Side-chain choices for a minibinder against an NlpC/P60 domain-containing protein

A tryptophan flanked by arginines, all on one helix, marked the binding site on the target, an NlpC/P60 domain-containing protein. An 82-residue minibinder was varied against this site, and each mutant was compared with the current lead, the best design up to that point. Nothing was measured in a laboratory: the structures and the effects of all edits were computed.

Target sequence: MSCADRVVAEARGWVGTPYVHQASARGAGADCLGLVRGVWRGVFGDEPEAVPPYTPDWSEPQRDEILWRGAARHLQQKRVEDAAVGDVLLFRMRASGVAKHLGIQSEVGPLPCFIHAYSGHGVIESPLSRPWARRIAARFAFPVGD

Starting binder sequence: EIYGMTAEQLISELTPEERKLFYDLAKKIEKLAKARGKKVDDDVIMELVDELEKEFFPNEKGDELAVRLMQIANIYFKEKNQ

The two are predicted to dock like this:
């Protein structure tokens, strides 16, 4: 089983986890970062670094791309259009904001899908249709251990 | 299956508050498209996204919901046009 297949299988196991800010506990609670962290632990057995407390809205008068910079330290950034299953997607929800929503691409091709957590709905698998696809600011692959 | 769901099924998964917001959004989409002399489709909805986001989701708390409702709107109007 490839690393990408393991990533997607793990992420699908998180579907149905309730939304809980700053949580990363499969079946008990996760936010969007908590999902990605949980998938990393499930695949690699550890986390790359400790995550400090953060507010629910991530408001950022300083425009510090904390999440993007963290992803770039631990994942392999790739072209946004270079889609593969298992990719970590970083979304910029507003043109004037920082990129602060995460997901994991679960299907590619004509009916692409991704797995993410958002408030009120928990971890779900969603279509990666035009409203989401246009908001992808960066794309990352998990490190390959072979 | 995610791609096999009807607009009705997707709307039923929303909370009552989110459902009200969806129908208000759908009415606004129709009004804006009509004012531009256009039939509502995916392209028209994408043209309107920024204006709709500013009106219905003035702060960042609703950003994920905003995108979810736009996805449902695409399906809803596609069904309506058939």
């Amino acid at each position: 089983m490839s690393c990408a297949d393991r990533v997607v299988a793990e992420a699908r196991g998180w579907v149905g986890t309730p939304y809980v800010h700053q949580a990363s506990a499969r079946g008990a609670g996760a936010d969007c970062l908590g999902l990605v962290r949980g998938v990393w632990r499930g695949v690699f057995g550890d986390e790359p670094e400790a995550v400090p407390p953060y507010t629910p809205d991530w408001s950022e008068p300083q425009r510090d791309e904390i999440l993007w910079r963290g992803a770039a330290r631990h994942l392999q950034q790739k072209r946004v259009e270079d889609a593969a299953v298992g990719d970590v997607l970083l979304f910029r929800m507003r043109a004037s904001g920082v990129a602060k929503h995460l997901g994991i691409q679960s299907e590619v091709g004509p009916l692409p899908c991704f797995i993410h957590a958002y408030s009120g709905h928990g971890v779900i698998e969603s279509p990666l249709s035009r409203p989401w696809a246009r908001r992808i600011a960066a794309r990352f692959a998990f490190p390959v251990g072979d | 299956e995610i791609y096999g769901m009807t607009a009705e099924q997707l709307i039923s998964e929303l909370t009552p508050e989110e459902r009200k917001l969806f129908y208000d959004l759908a009415k606004k989409i129709e009004k804006l498209a009509k004012a531009r002399g256009k039939k509502v489709d995916d392209d028209v909805i994408m043209e309107l996204v920024d204006e709709l986001e500013k009106e219905f989701f003035p702060n960042e708390k609703g950003d994920e919901l905003a995108v979810r409702l736009m996805q449902i709107a695409n399906i809803y109007f596609k069904e309506k046009n058939q």

In the starting model, V67 and Q71 on the binder's fourth helix lay against that tryptophan, target W132, and its neighbour P131. The binder's third helix faced the flanking target arginines, R130, R134 and R135, and reached R94 in a target loop. Near the binder's amino terminus, I2 and Y3 rested against target P127.

The first edit, P58Y, seemed to hurt predicted binding. The proline, in the loop between the binder's third and fourth helices, had only grazed target R94, and the tyrosine mutant could not be placed on the target with confidence. Proline restricts the backbone, so it may have mattered more for the shape of the loop than for any contact.

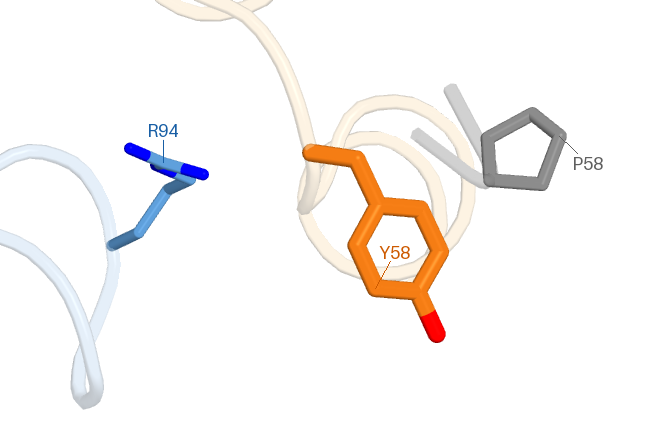
P58Y beside target R94, with the old binder laid onto the new pose, the old side chain in gray, the new one in orange and target residues in blue. These views use one predicted model apiece and draw its polar contacts as dashes; the text counts only contacts that most of the models share.

For D43T, the binding outlook was likely negative. The aspartate on the binder's third helix had formed a salt bridge with target R130, which a neutral threonine cannot do. Losing that charge pair was a plausible cause, although the mutant gave no reliable pose to inspect.

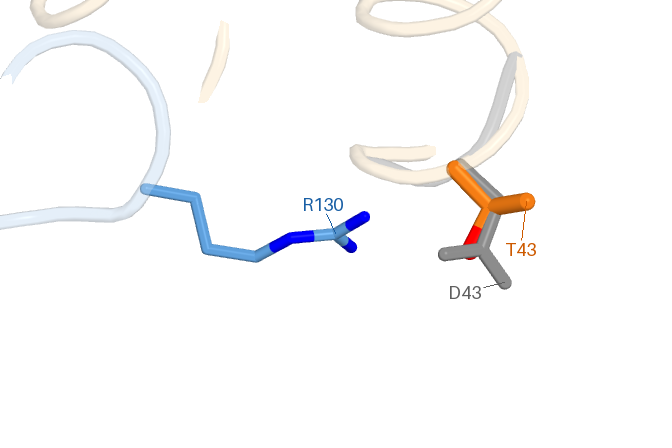
D43T beside target R130.

Relative to the current lead, F57Q weakened the predicted interaction. Binder F57, in the same loop as P58, had made a backbone hydrogen bond to target R94, and the mutant's placement was uncertain. Glutamine has the same backbone groups, so that contact alone did not explain the result; the ring may have helped support the loop.

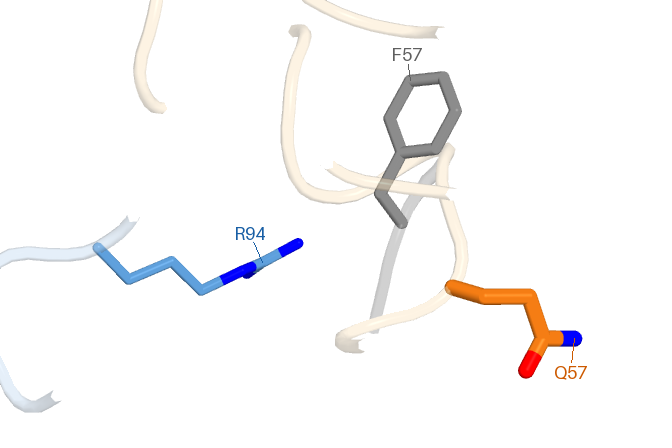
F57Q beside target R94.

D50L was likely a setback for binding. The aspartate on the binder's third helix had made only marginal contact with target R134, and no dependable pose emerged for the leucine mutant. Because opposite charges attract at a distance, the acid may have been useful even without close contact.

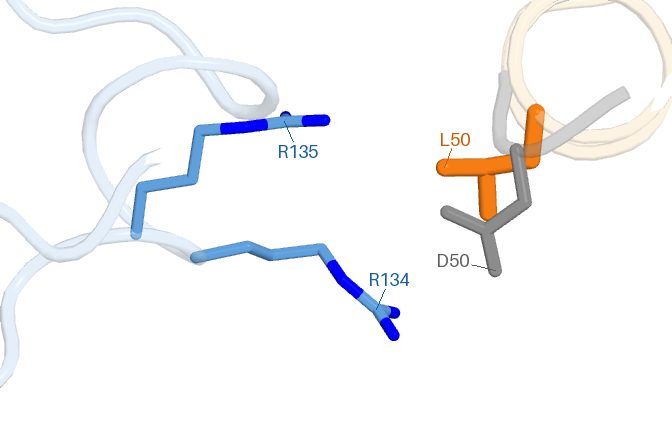
D50L with target R134 and R135.

The N59W mutant showed reduced predicted binding. Binder N59 had provided another backbone hydrogen bond from the loop to target R94. The mutant complex was too uncertain to interpret, but a bulky indole may have been hard to accommodate there. The starting design remained the current lead.

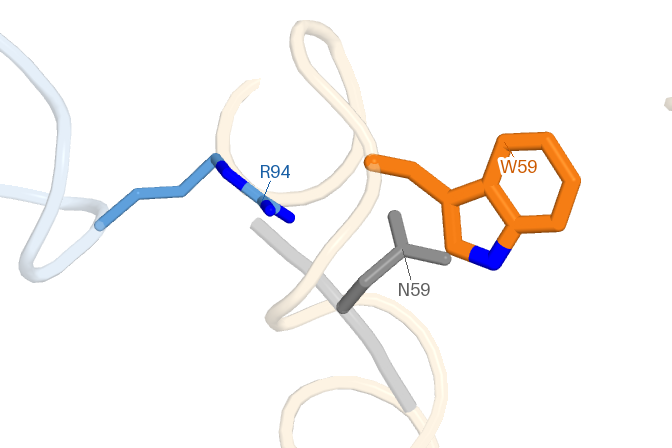
N59W beside target R94, with the old binder laid onto the new pose.

M70E made the design a far better predicted binder than the current lead. The methionine on the binder's fourth helix had rested against target P131. Glutamate kept that contact, lay against target R134 and formed salt bridges with both R134 and R135. Elsewhere, binder Q71 gained packing against target S129, while binder I2, Y3 and M46 each lost some packing. The large gain probably arose because glutamate offered both a short hydrocarbon stretch for the proline and a charge for the arginines. This mutant became the current lead.

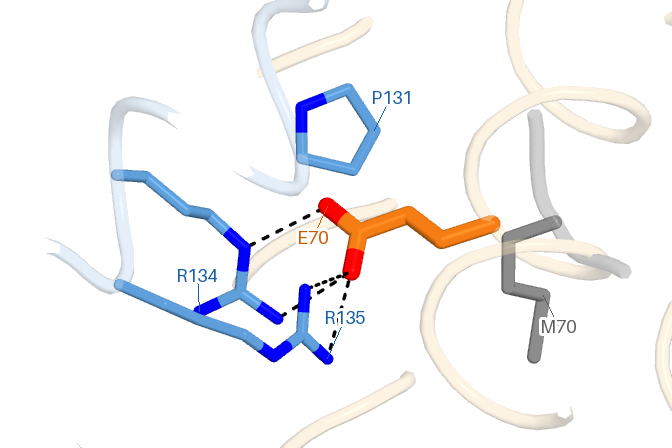
M70E with target P131, R134 and R135.

The V49D edit appeared to hurt computed binding. The valine on the binder's third helix had only brushed target R134 and R135, whereas aspartate formed salt bridges with both. However, among other shifts, binder D50 lost the salt bridge to R134 that it made in the current lead. With binder E70 already engaging these arginines, another acid may simply have competed for them.

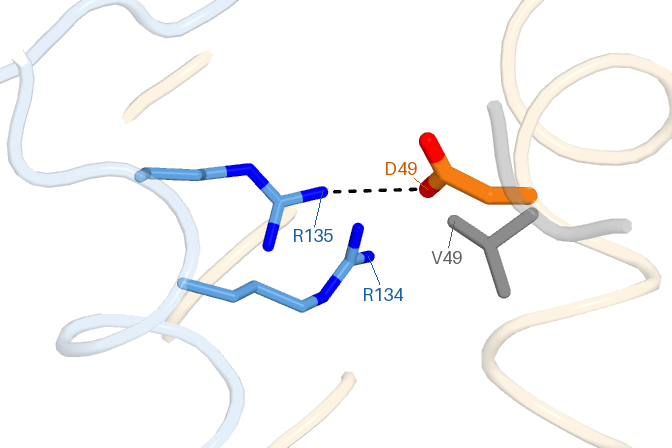
V49D with target R134 and R135.

The binding outlook for E64F was likely positive. The glutamate on the binder's fourth helix had touched target Y118 and H121, with a hydrogen bond to the histidine. Phenylalanine gave up that bond but kept both neighbours and also reached target I124 and W132. This largely aromatic and nonpolar patch apparently suited a ring better than a carboxylate. The edit was carried forward with M70E in the current lead.

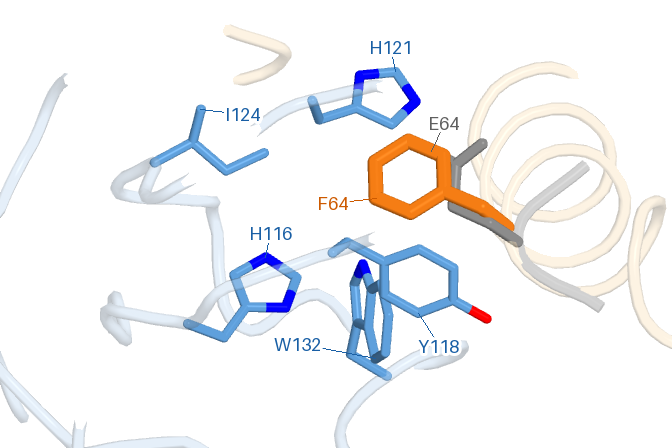
E64F with target H116, Y118, H121, I124 and W132.

Relative to the current lead, Q71E made the modelled interaction neither stronger nor weaker. At this position on the binder's fourth helix, both side chains hydrogen bonded to target S129 and lay against S129 and P131. The added charge found no new partner, and the edit was not kept.

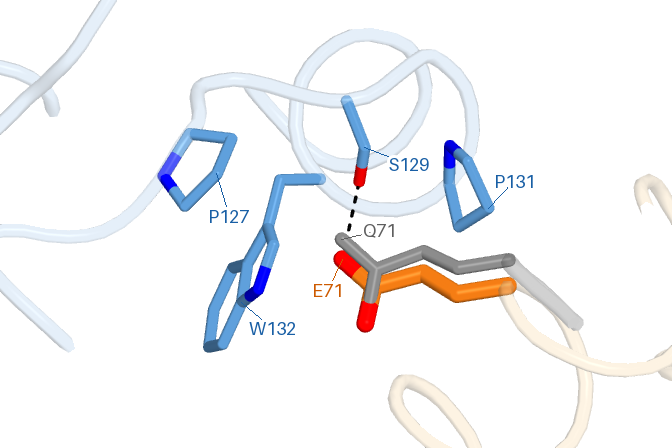
Q71E with target P127, S129, P131 and W132.

D42L was predicted to be a setback. The aspartate on the binder's third helix had leaned on target R130, and leucine touched both R130 and P131. Meanwhile, binder F64 exchanged its contacts with target H121 and I124 for M93 and H101. Either that shift or the loss of a polar group beside the arginine could have outweighed the extra packing.

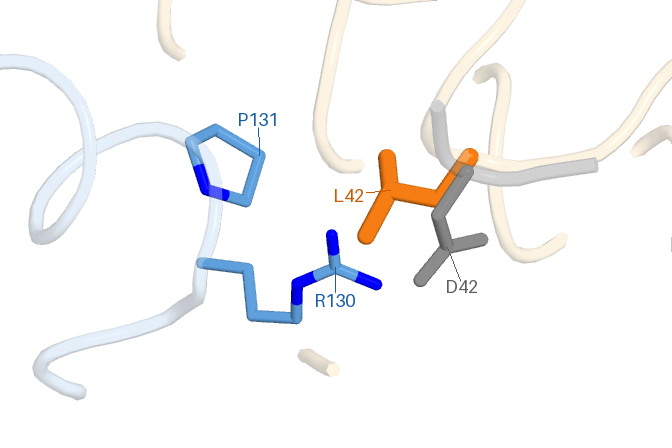
D42L with target R130 and P131.

The E1D mutant showed essentially unchanged predicted binding and was set aside. The binder's first residue only skimmed target P127 in either form, so shortening it presumably had little to disturb.

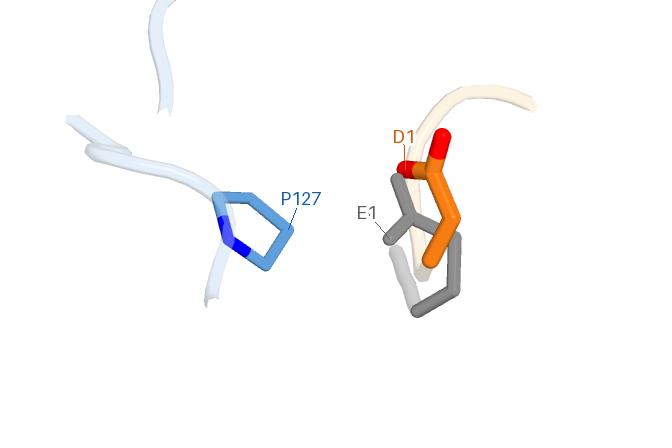
E1D beside target P127.

D42H gave a predicted binder about equivalent to the current lead. Histidine kept the aspartate's contact with target R130 and added a hydrogen bond to it. Taken with the leucine result, this suggested that binder position 42 favored a polar group but did not require a negative charge. The aspartate stayed.

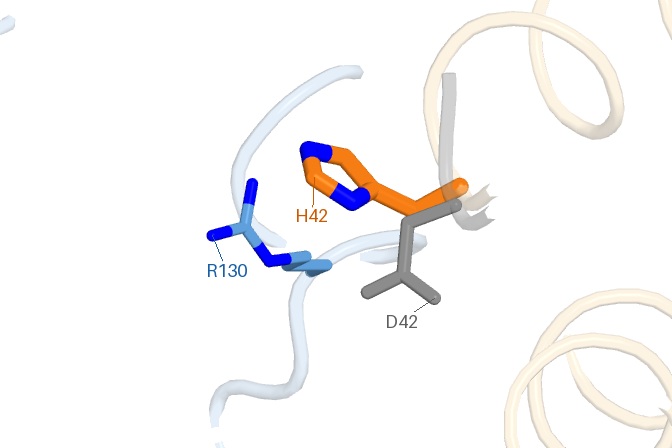
D42H beside target R130.

The P58W edit seemed to harm modelled binding. Tryptophan lay against target R94, which the proline had hardly reached, but the surrounding contacts changed. Binder N59 lost its backbone hydrogen bond to R94. Binder E53 lost its packing and salt bridge with R94, gaining instead a backbone hydrogen bond to it and a salt bridge with target R135. Both aromatic replacements for P58 had thus fared worse, consistent with proline holding the loop in a useful shape.

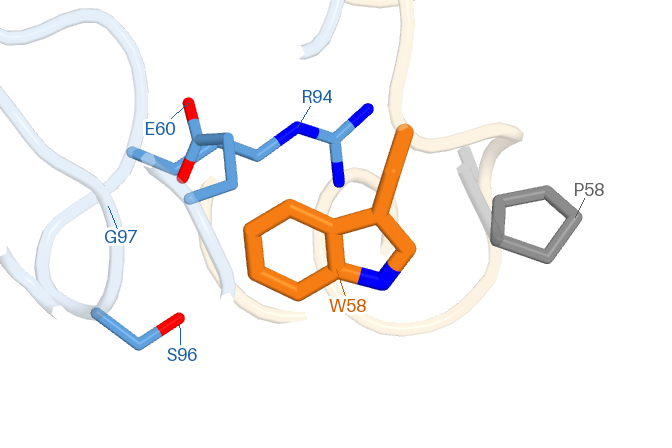
P58W with target E60, R94, S96 and G97, with the old binder laid onto the new pose.

For V67P, the predicted outlook for binding was negative. The valine had sat against target P131, W132 and R135, and proline kept these contacts and added target M93. Binder F64, however, lost target H121 and I124, and binder D42 lost target R130. Proline lacks the amide hydrogen needed for helical hydrogen bonding, so it may have distorted the binder's fourth helix.

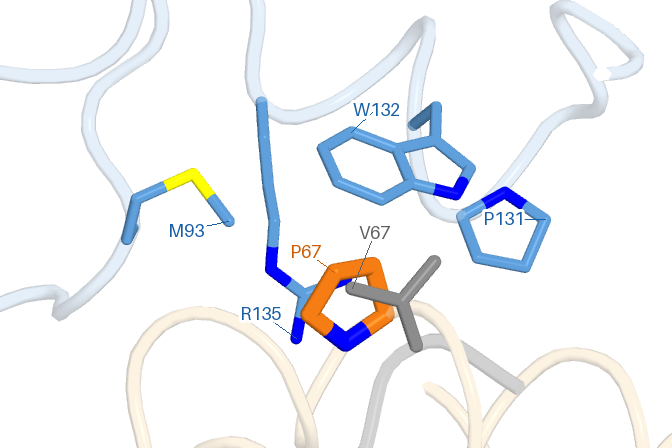
V67P with target M93, P131, W132 and R135.

N59T left the computed interaction about as strong as in the current lead and was not adopted. Threonine preserved the binder loop's backbone hydrogen bond to target R94. The position seemed to accept another small polar residue more readily than tryptophan, although that edit had been made in the starting design.

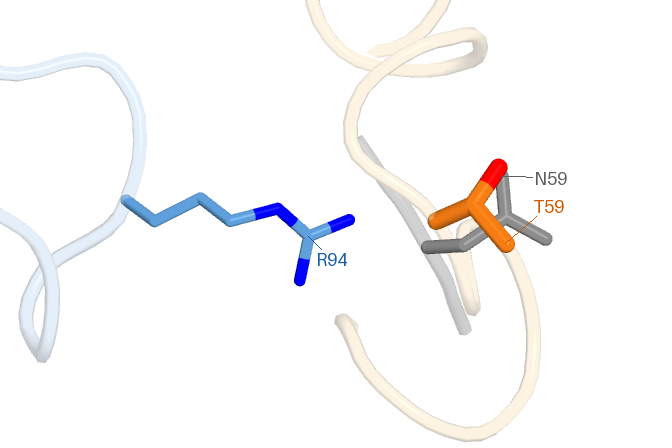
N59T beside target R94.

M46Y was likely a step backward for binding. The methionine on the binder's third helix had touched target R134, and tyrosine touched both R134 and R135. Binder D43 gained a salt bridge with R134, but binder D50 and E70 both lost theirs. The larger ring probably disrupted charge pairs worth more than its added contact.

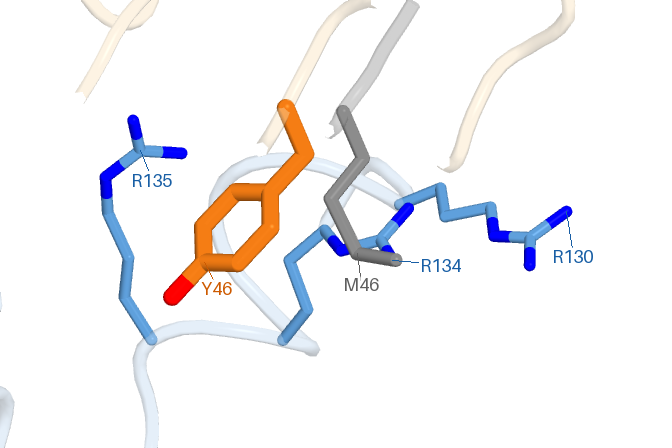
M46Y with target R130, R134 and R135.

The D42E mutant showed about the same predicted binding as the current lead and was not kept. The longer acid retained contact with target R130 and formed a salt bridge with it, while binder Q71 lost its packing against target S129. As with histidine, an added polar bond at this position brought no clear benefit.

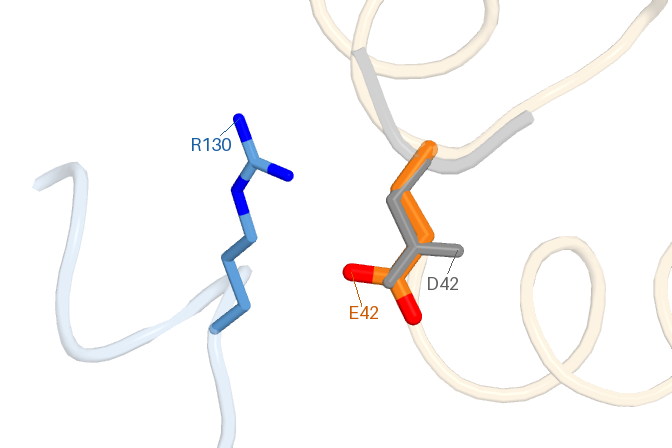
D42E beside target R130.

The best design overall carried M70E and E64F. It ranked far above the starting design, and its interface was predicted with confidence.

Final binder sequence: EIYGMTAEQLISELTPEERKLFYDLAKKIEKLAKARGKKVDDDVIMELVDELEKEFFPNEKGDFLAVRLEQIANIYFKEKNQ

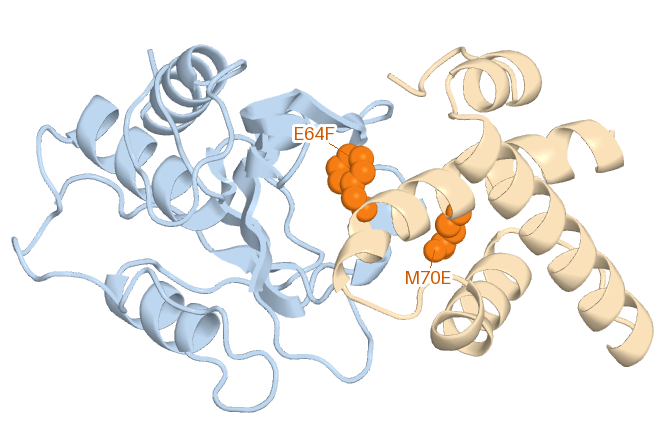
The final complex, with the target in pale blue, the binder in pale orange and the side chains changed by M70E and E64F as orange spheres.

The predictions favored a binder that met this target's arginines with well-placed acids and its nonpolar surface with hydrophobic side chains. On the binder's fourth helix, that meant glutamate at position 70 for target R134 and R135, an aromatic ring at 64 for target Y118, H121, I124 and W132, valine at 67, and a hydrogen-bonding partner for target S129 at 71. Around these, binder D43 paired with target R130, binder D50 with target R134, binder E53 and D63 with target R94, and binder E60 with target K100. Binder position 42 accepted several polar residues, and 59 accepted asparagine or threonine.

The predictions disfavored removing the acids at binder positions 43 and 50, adding one at 49 alongside E70, or placing leucine at 42, tyrosine at 46 or proline at 67. In the binder loop beside target R94, they favored keeping F57 and P58 and avoiding large aromatics at 58 and 59. New contacts counted for little when they displaced those already made with the target's arginines or its aromatic patch.